Nanobody recognition of a bacterial CDGSH iron-binding domain

A histidine, the H of the CDGSH motif, marked the site studied here on a bacterial iron-binding zinc finger CDGSH-type domain-containing protein. It sat in a helix beside strands and loops bearing both hydrophobic and charged side chains. All structures and binding outcomes below came from computational prediction, and none was measured.

Target sequence: MSVEIVAKPNGPYVVSGDLSLLELRDGTGKLYDLEGKKRVFLCRCGASTTKPFCDGQHTKIGFQAAEEAVASEV

Starting nanobody: QVQLVESGGGLVQAGGSLRLSCAASRRDDNLNAMAWFRQAPGKEREFVAKIYILNYATTYGDSVKGRFTISRDNAEYLVYLQMDSLKPEDTAVYYCAAYYFEDYDPDFGLSVYWGQGTQVTVSS

Predicted structure:
């Protein structure tokens, strides 16, 4: 079982998998309750009104960040 | 292809209470928020209340704050609107809305889906 995080082109971080393996905490160390969900969506654009969770503001502000991972030399 | 079914509307005397419910047919983790709006004859659709699914944050329109309460049941994909201290000016068709992230959207944006509405009539 694993947790995957995908930075969607121009969109949120999509976190999926066995989220019981994941601890998401606020700045005081308090744990966010993910309610047994298998997917959560984290703000990447900085404009969400429900941070750390995405609320779709990335499309309203025209957020651009379709970066690709840079491959390492073998 | 998302259906929202409202229920609980009806006729009530001023000062009374009603509880509306809305069931969303799409039951997955892409659901971001559910909300209630209302529209009286000859008026624009007015925001009533919204609840975010994951962090339970709620917001209310100024005209209903303190009288209406939005809540949800995650296991059933249901949202409720408890309406207390009803006034004749609360008379309207009440619409449920649901906001989903869409995997098909390359920017992973939100789509909004609307119910058919339920009539609430408050008599003096």
């Amino acid at each position: 079982m694993s947790v995957e995080i995908v930075a969607k082109p121009n969109g949120p971080y999509v976190v999926s998998g066995d989220l019981s393996l994941l601890e998401l905490r606020d700045g005081t160390g308090k744990l966010y309750d993910l309610e047994g969900k298998k997917r959560v969506f984290l703000c990447r654009c900085g404009a969400s009104t429900t941070k750390p969770f995405c609320d779709g503001q990335h499309t309203k502000i025209g957020f651009q960040a379709a970066e690709e991972a840079v491959a390492s030399e073998v | 292809q998302v259906q929202l079914v409202e229920s609980g509307g009806g006729l009530v005397q001023a000062g009374g209470s009603l509880r509306l419910s809305c069931a969303a047919s799409r039951r997955d983790d892409n659901l971001n928020a559910m909300a209630w709006f209302r529209q009286a004859p000859g008026k624009e659709r007015e925001f009533v209340a919204k609840i975010y699914i994951l962090n339970y944050a709620t917001t209310y329109g100024d005209s209903v704050k303190g009288r209406f309460t939005i809540s949800r049941d995650n296991a059933e994909y249901l949202v409720y609107l408890q309406m207390d201290s009803l006034k004749p000016e609360d008379t309207a068709v009440y619409y449920c809305a649901a906001y989903y992230f869409e995997d098909y959207d390359p920017d992973f944006g939100l789509s909004v889906y609307w119910g058919q509405g339920t009539q609430v009539t408050v008599s003096s």

Numbering ran sequentially along each chain, without an antibody scheme. Each step altered the working design, the best nanobody up to that point.

Step 1. F101L, F108V and L110P, all in CDR3, made the modelled interaction far weaker and were dropped. Binder Phe101 had lain against target Phe41, Cys54 and Asp55, binder Phe108 against target Lys8, Pro12, Val14 and Phe41, and binder Leu110 against target Gly56. The variant could not be placed reliably. Removing both rings while stiffening the loop may have cost too much packing.

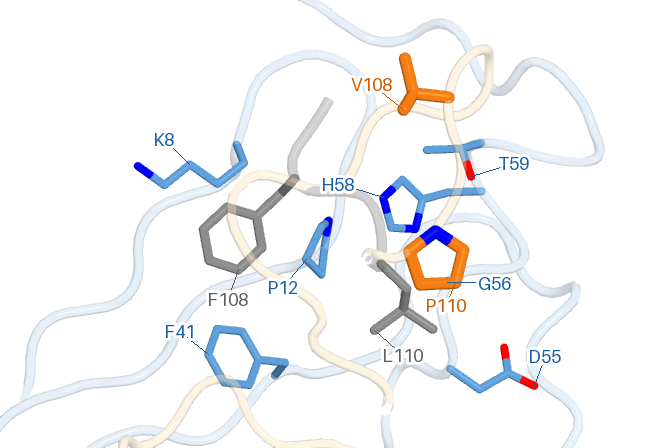
F108V and L110P, overlaid on the earlier pose near target Pro12, Phe41 and Gly56, with old side chains gray, new ones orange and target residues blue. Only one of the repeated predictions is pictured each time, with dashes for its possible hydrogen bonds; the text goes by what most predictions agree on, which may be fewer bonds.

Step 2. With P106G and D107E in CDR3, the variant underperformed in silico and was set aside. Binder Pro106 had only grazed target Pro9, while the backbone of binder Asp107 had hydrogen-bonded to target His58. No dependable pose emerged, and these modest contacts did not explain the loss.

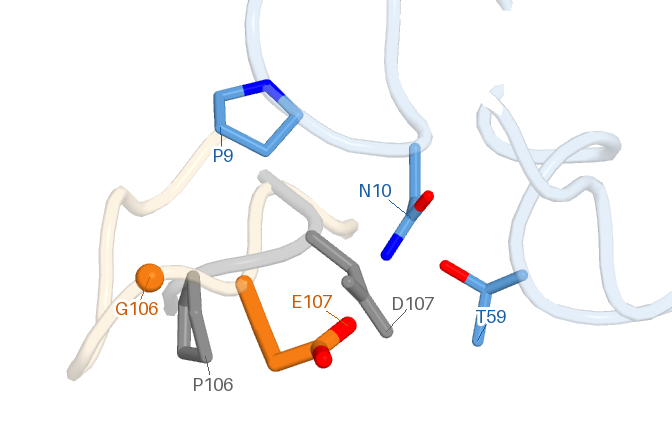
D107E and P106G beside target Pro9, Asn10 and Thr59.

Step 3. D29E in CDR1 and F108A in CDR3 were strongly disfavored by the calculation. Binder Asp29 had formed a salt bridge with target Lys37 and hydrogen bonds to the backbone of target Lys38 and Arg39. The rejected variant's placement was uncertain. Glutamate kept the charge but may have reached too far, and alanine offered little to the hydrophobic patch around target Pro12.

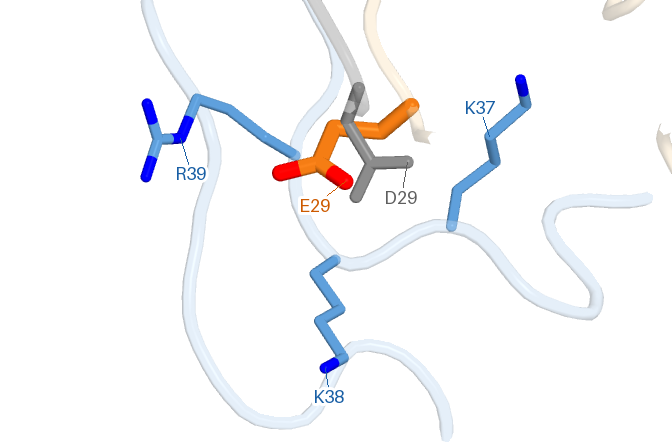
D29E beside target Lys37, Lys38 and Arg39.

Step 4. D29W, Y56N and F101N, one in each CDR, were predicted to diminish binding greatly and were discarded. They removed the binder's acidic partner for target Lys37, its tyrosine hydrogen-bonded to target Glu35, and a ring touching target Phe41. With no trustworthy pose, none could be singled out.

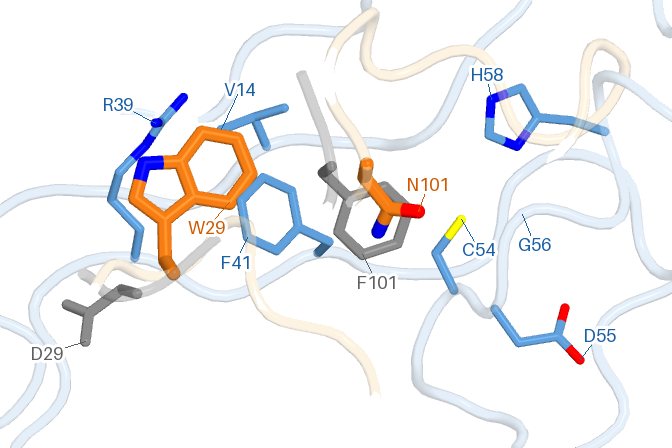
D29W and F101N, overlaid on the earlier pose near target Arg39, Phe41 and Cys54.

Step 5. The modelled interface deteriorated sharply with N32H in CDR1 and D107E, and neither was kept. Binder Asn32 had hydrogen-bonded to the backbone of target Cys54, and binder Asp107 to target His58 through its own backbone. Histidine may have fitted the amide's place poorly, but the pose was too uncertain to tell.

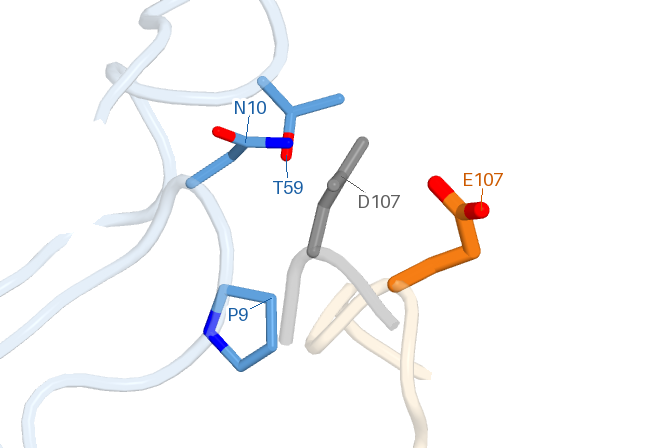
D107E near target Pro9, Asn10 and Thr59.

Step 6. N30L in CDR1, with F108W and G109I in CDR3, weakened the modelled interaction, so the starting design remained. Leucine could not reproduce the hydrogen bond from binder Asn30 to target Arg39. Tryptophan and isoleucine added bulk near target Pro12 and His58. Lost polarity or a poor fit could have contributed, although no reliable pose was obtained.

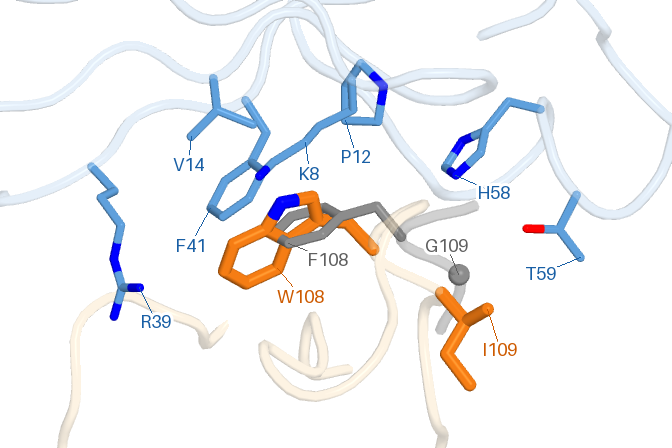
F108W and G109I near target Pro12, Phe41, His58 and Thr59.

Step 7. L54M and N55L in CDR2, with G109R in CDR3, were predicted to boost binding and entered the working design. Binder Met54 kept leucine's contacts with target Leu34, Lys37 and Phe53, though not Val40. Binder Leu55 reached target Tyr32 and Thr50 as well as Phe53, plausibly because a hydrocarbon suited this aromatic surface better than an amide. Binder Arg109 rested on target Thr59, which glycine had only brushed. Nearby, binder Asp107 gained a hydrogen bond to the backbone of target Asn10, while binder Phe108 lost its backbone bond to target His58.

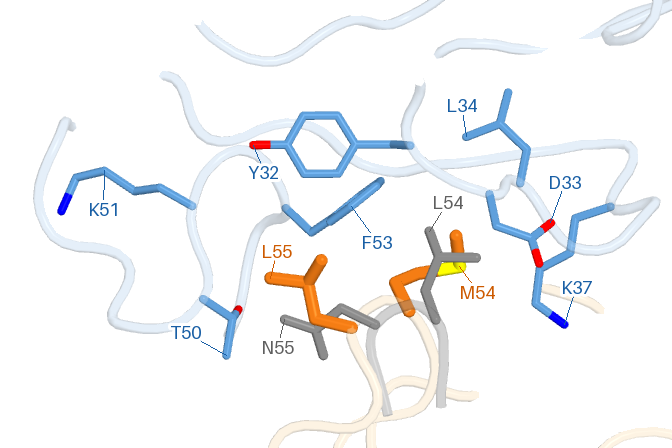
L54M and N55L among target Tyr32, Leu34, Lys37, Thr50 and Phe53.

Step 8. The calculation disfavored N30V, M54I and F101Y, and the working design stood. Valine gave up the binder's hydrogen bond to target Arg39, isoleucine put a branched chain where methionine had met target Leu34 and Phe53, and tyrosine added a hydroxyl near target Phe41. The variant had no convincing pose to distinguish these effects.

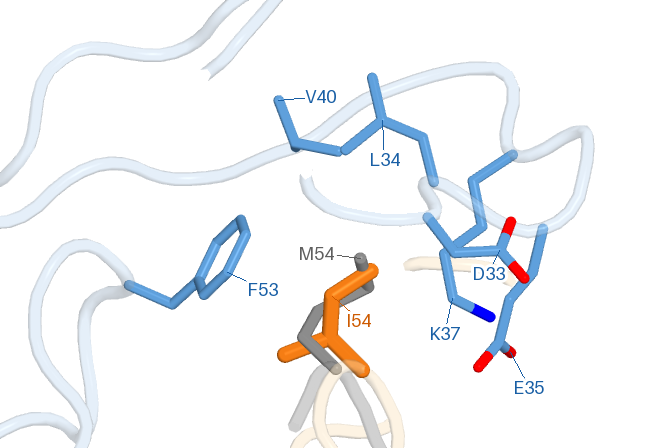
M54I near target Leu34, Lys37, Val40 and Phe53.

Step 9. I53L in CDR2, with D103I and R109V in CDR3, underperformed in silico and was not retained. Binder Ile53 had been marginal to the interface, whereas binder Asp103 had formed a salt bridge with target Arg39 and binder Arg109 had touched target Thr59. Losing the salt bridge was a plausible cost, though the new geometry was unresolved.

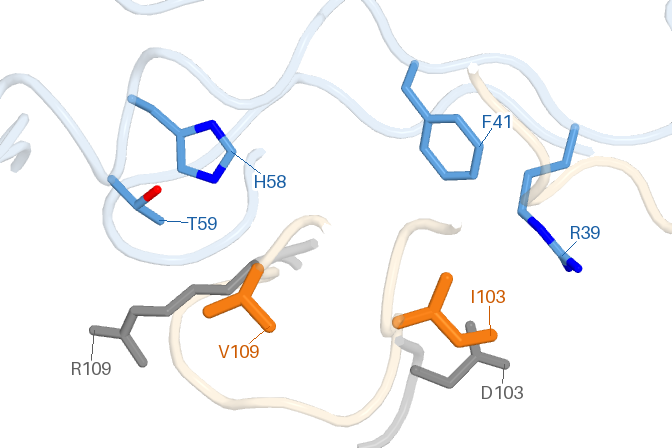
D103I and R109V near target Arg39, Phe41, His58 and Thr59.

Step 10. L55E, P106R and D107Y made the modelled interaction much weaker and were abandoned. Binder Leu55 had covered target Tyr32 and Phe53, an unpromising place for a carboxylate. Arginine brought positive charge near target Lys8, and tyrosine replaced the aspartate bonded to target Asn10. Without a credible pose, these remained only possible causes.

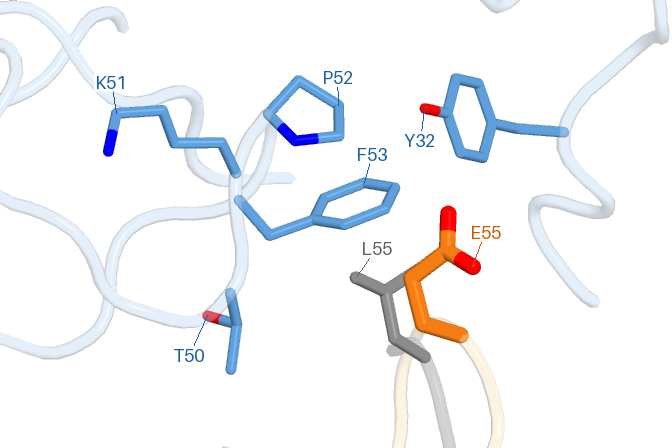
L55E beside target Tyr32, Thr50 and Phe53.

Step 11. N32Y and D107Y left predicted binding about the same and were not adopted. Binder Tyr32 traded asparagine's bond to the backbone of target Cys54 for a hydrogen bond to target Thr50 and contact with target Asp55. Binder Tyr107 lost target Asn10 but kept its backbone bond to target His58. Elsewhere, binder Phe108 regained its bond to target His58, and framework Arg72 lost its salt bridge with target Glu35. Gains and losses apparently balanced, suggesting that D107Y alone had not caused the result of step 10.

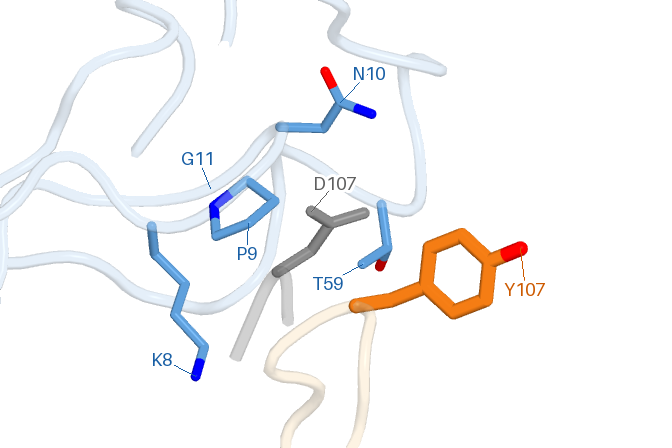
D107Y near target Lys8, Pro9, Asn10 and Thr59.

Step 12. With N30G, L55T and R109S the modelled interface deteriorated, and the working design was unchanged. Binder Gly30 could not hydrogen-bond to target Arg39 as asparagine had, and binder Thr55 kept target Phe53 but lost Tyr32 and Thr50. Binder Ser109 still touched target Thr59, while binder Asp107 let go of target Asn10. A few contacts gained elsewhere seemingly failed to make up for the shorter side chains.

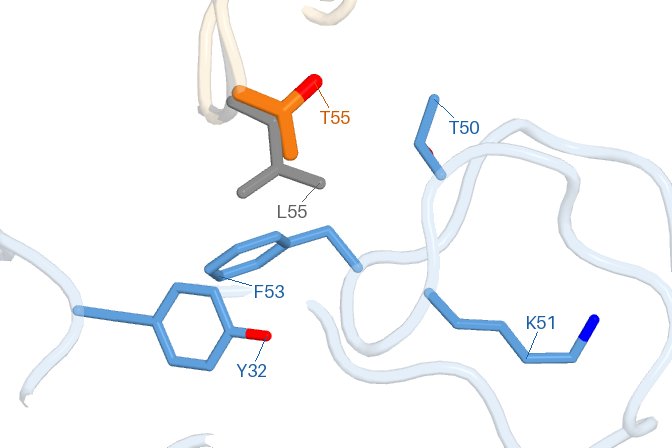
L55T beside target Tyr32, Thr50 and Phe53.

Step 13. Y56G, D107E and F108I outperformed the working design in silico and were carried forward. By then binder Tyr56 had no persistent target contact, and glycine made none. Binder Glu107 hydrogen-bonded to target Asn10 itself, where aspartate had bonded to its backbone. Binder Ile108 touched target Lys8, Pro12 and Phe41, lost Val14 and restored the backbone bond to target His58. An aromatic ring was thus apparently dispensable here. D107E had also appeared in steps 2 and 5, so its worth could not be separated from its companions.

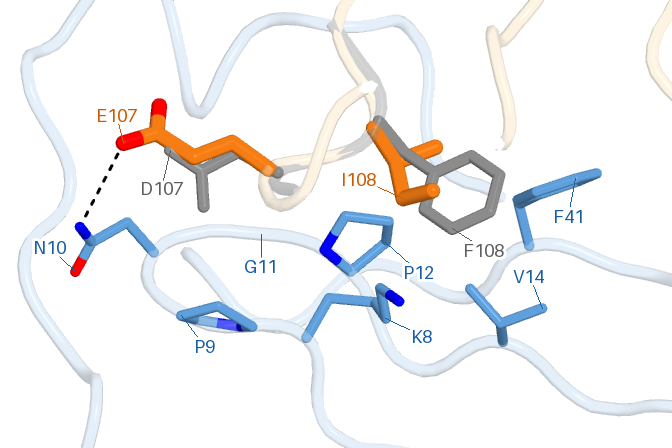
F108I and D107E near target Lys8, Asn10, Pro12, Val14 and Phe41.

Step 14. A57K in CDR2 and P106G strengthened the modelled interaction and joined the working design. Where alanine had made no lasting contact, binder Lys57 lay along target Thr50 and hydrogen-bonded to the backbone of target Thr49, a reach suited to its long chain and terminal amine. Binder Gly106, like proline, only skimmed target Lys8 and Pro9. Binder Asp103 switched its salt bridge from target Arg39 to Lys8, perhaps aided by a looser loop, and binder Glu107 lost its backbone bond to target His58. The pair disfavored in step 2 was now present in a better predicted design.

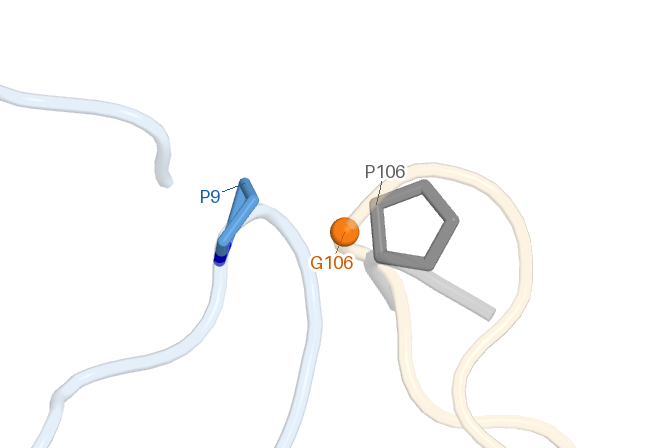
P106G beside target Pro9.

Step 15. N32A, K57P and E107P were predicted to diminish binding severely and were rejected. Binder Ala32 lost the bond to the backbone of target Cys54. Binder Pro57 still touched target Thr50 but no longer bonded to Thr49, and binder Pro107 left target Asn10 for Pro9. Each substitution removed a hydrogen-bonding side chain, which probably mattered collectively.

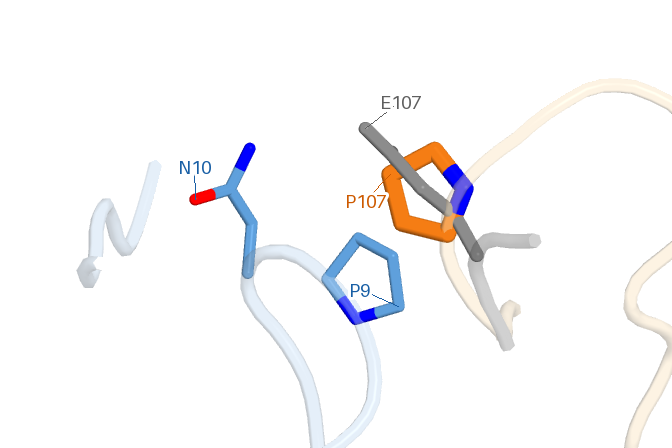
E107P beside target Pro9 and Asn10.

Step 16. Y52H in CDR2 and L110T were disfavored by the calculation and left out. Binder His52 gained a hydrogen bond to target Thr50 and touched target Phe53 instead of Asp55, while binder Thr110 scarcely reached target Gly56, which leucine had covered. Binder Asn32 lost its bond to target Cys54, binder Met54 its contact with target Leu34, and binder Arg72 its salt bridge with target Glu35. These losses seemed to outweigh the new contacts.

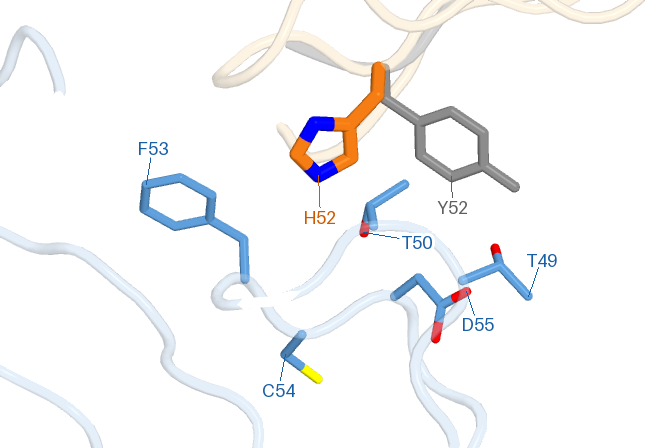
Y52H near target Thr50, Phe53 and Asp55.

Step 17. D29Y, N30Y and D103P made the modelled interface far worse and were not kept. They removed the binder's salt bridges to target Lys37 and Lys8 and its hydrogen bond to target Arg39. No reliable pose was found, but uncharged rings were probably poor partners for this basic surface.

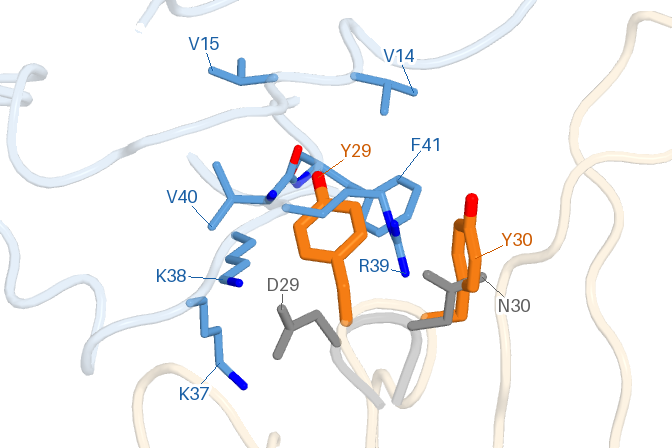
D29Y and N30Y, overlaid on the earlier pose near target Lys37, Lys38, Arg39 and Phe41.

The best design overall came from step 14 and carried L54M, N55L, Y56G, A57K, P106G, D107E, F108I and G109R. It far outperformed the starting nanobody in silico, although its interface was predicted with only moderate confidence.

Final nanobody: QVQLVESGGGLVQAGGSLRLSCAASRRDDNLNAMAWFRQAPGKEREFVAKIYIMLGKTTYGDSVKGRFTISRDNAEYLVYLQMDSLKPEDTAVYYCAAYYFEDYDGEIRLSVYWGQGTQVTVSS

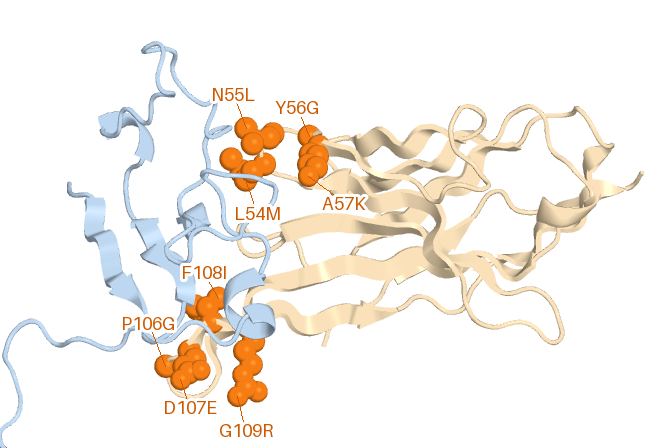
The final complex, with the target pale blue, the binder pale orange and side chains differing from the start as orange spheres.

The predictions favored hydrophobic side chains on two target patches. Binder Met54 and Leu55 covered the one formed by target Tyr32, Leu34 and Phe53. Binder Phe101 and Ile108 shared the one spanning target Pro12, Val14 and Phe41, with binder Leu110 nearby on target Gly56. Around these, the calculation favored acidic and hydrogen-bonding partners: binder Asp29 for target Lys37, Asn30 for target Arg39, Asp103 for target Lys8 and Glu107 for target Asn10. Binder Asn32 and Lys57 reached the target backbone at Cys54 and Thr49, binder Tyr52 lay against target Thr50, and framework Arg72 paired with target Glu35.

Because substitutions always came in groups, the cautions remained inferences. The predictions argued against replacing binder Asp29, Asn30, Phe101 or Asp103, placing threonine or glutamate at binder position 55, or using alanine, valine or tryptophan at 108. Every variant that introduced a proline into the binder's loops was also strongly disfavored.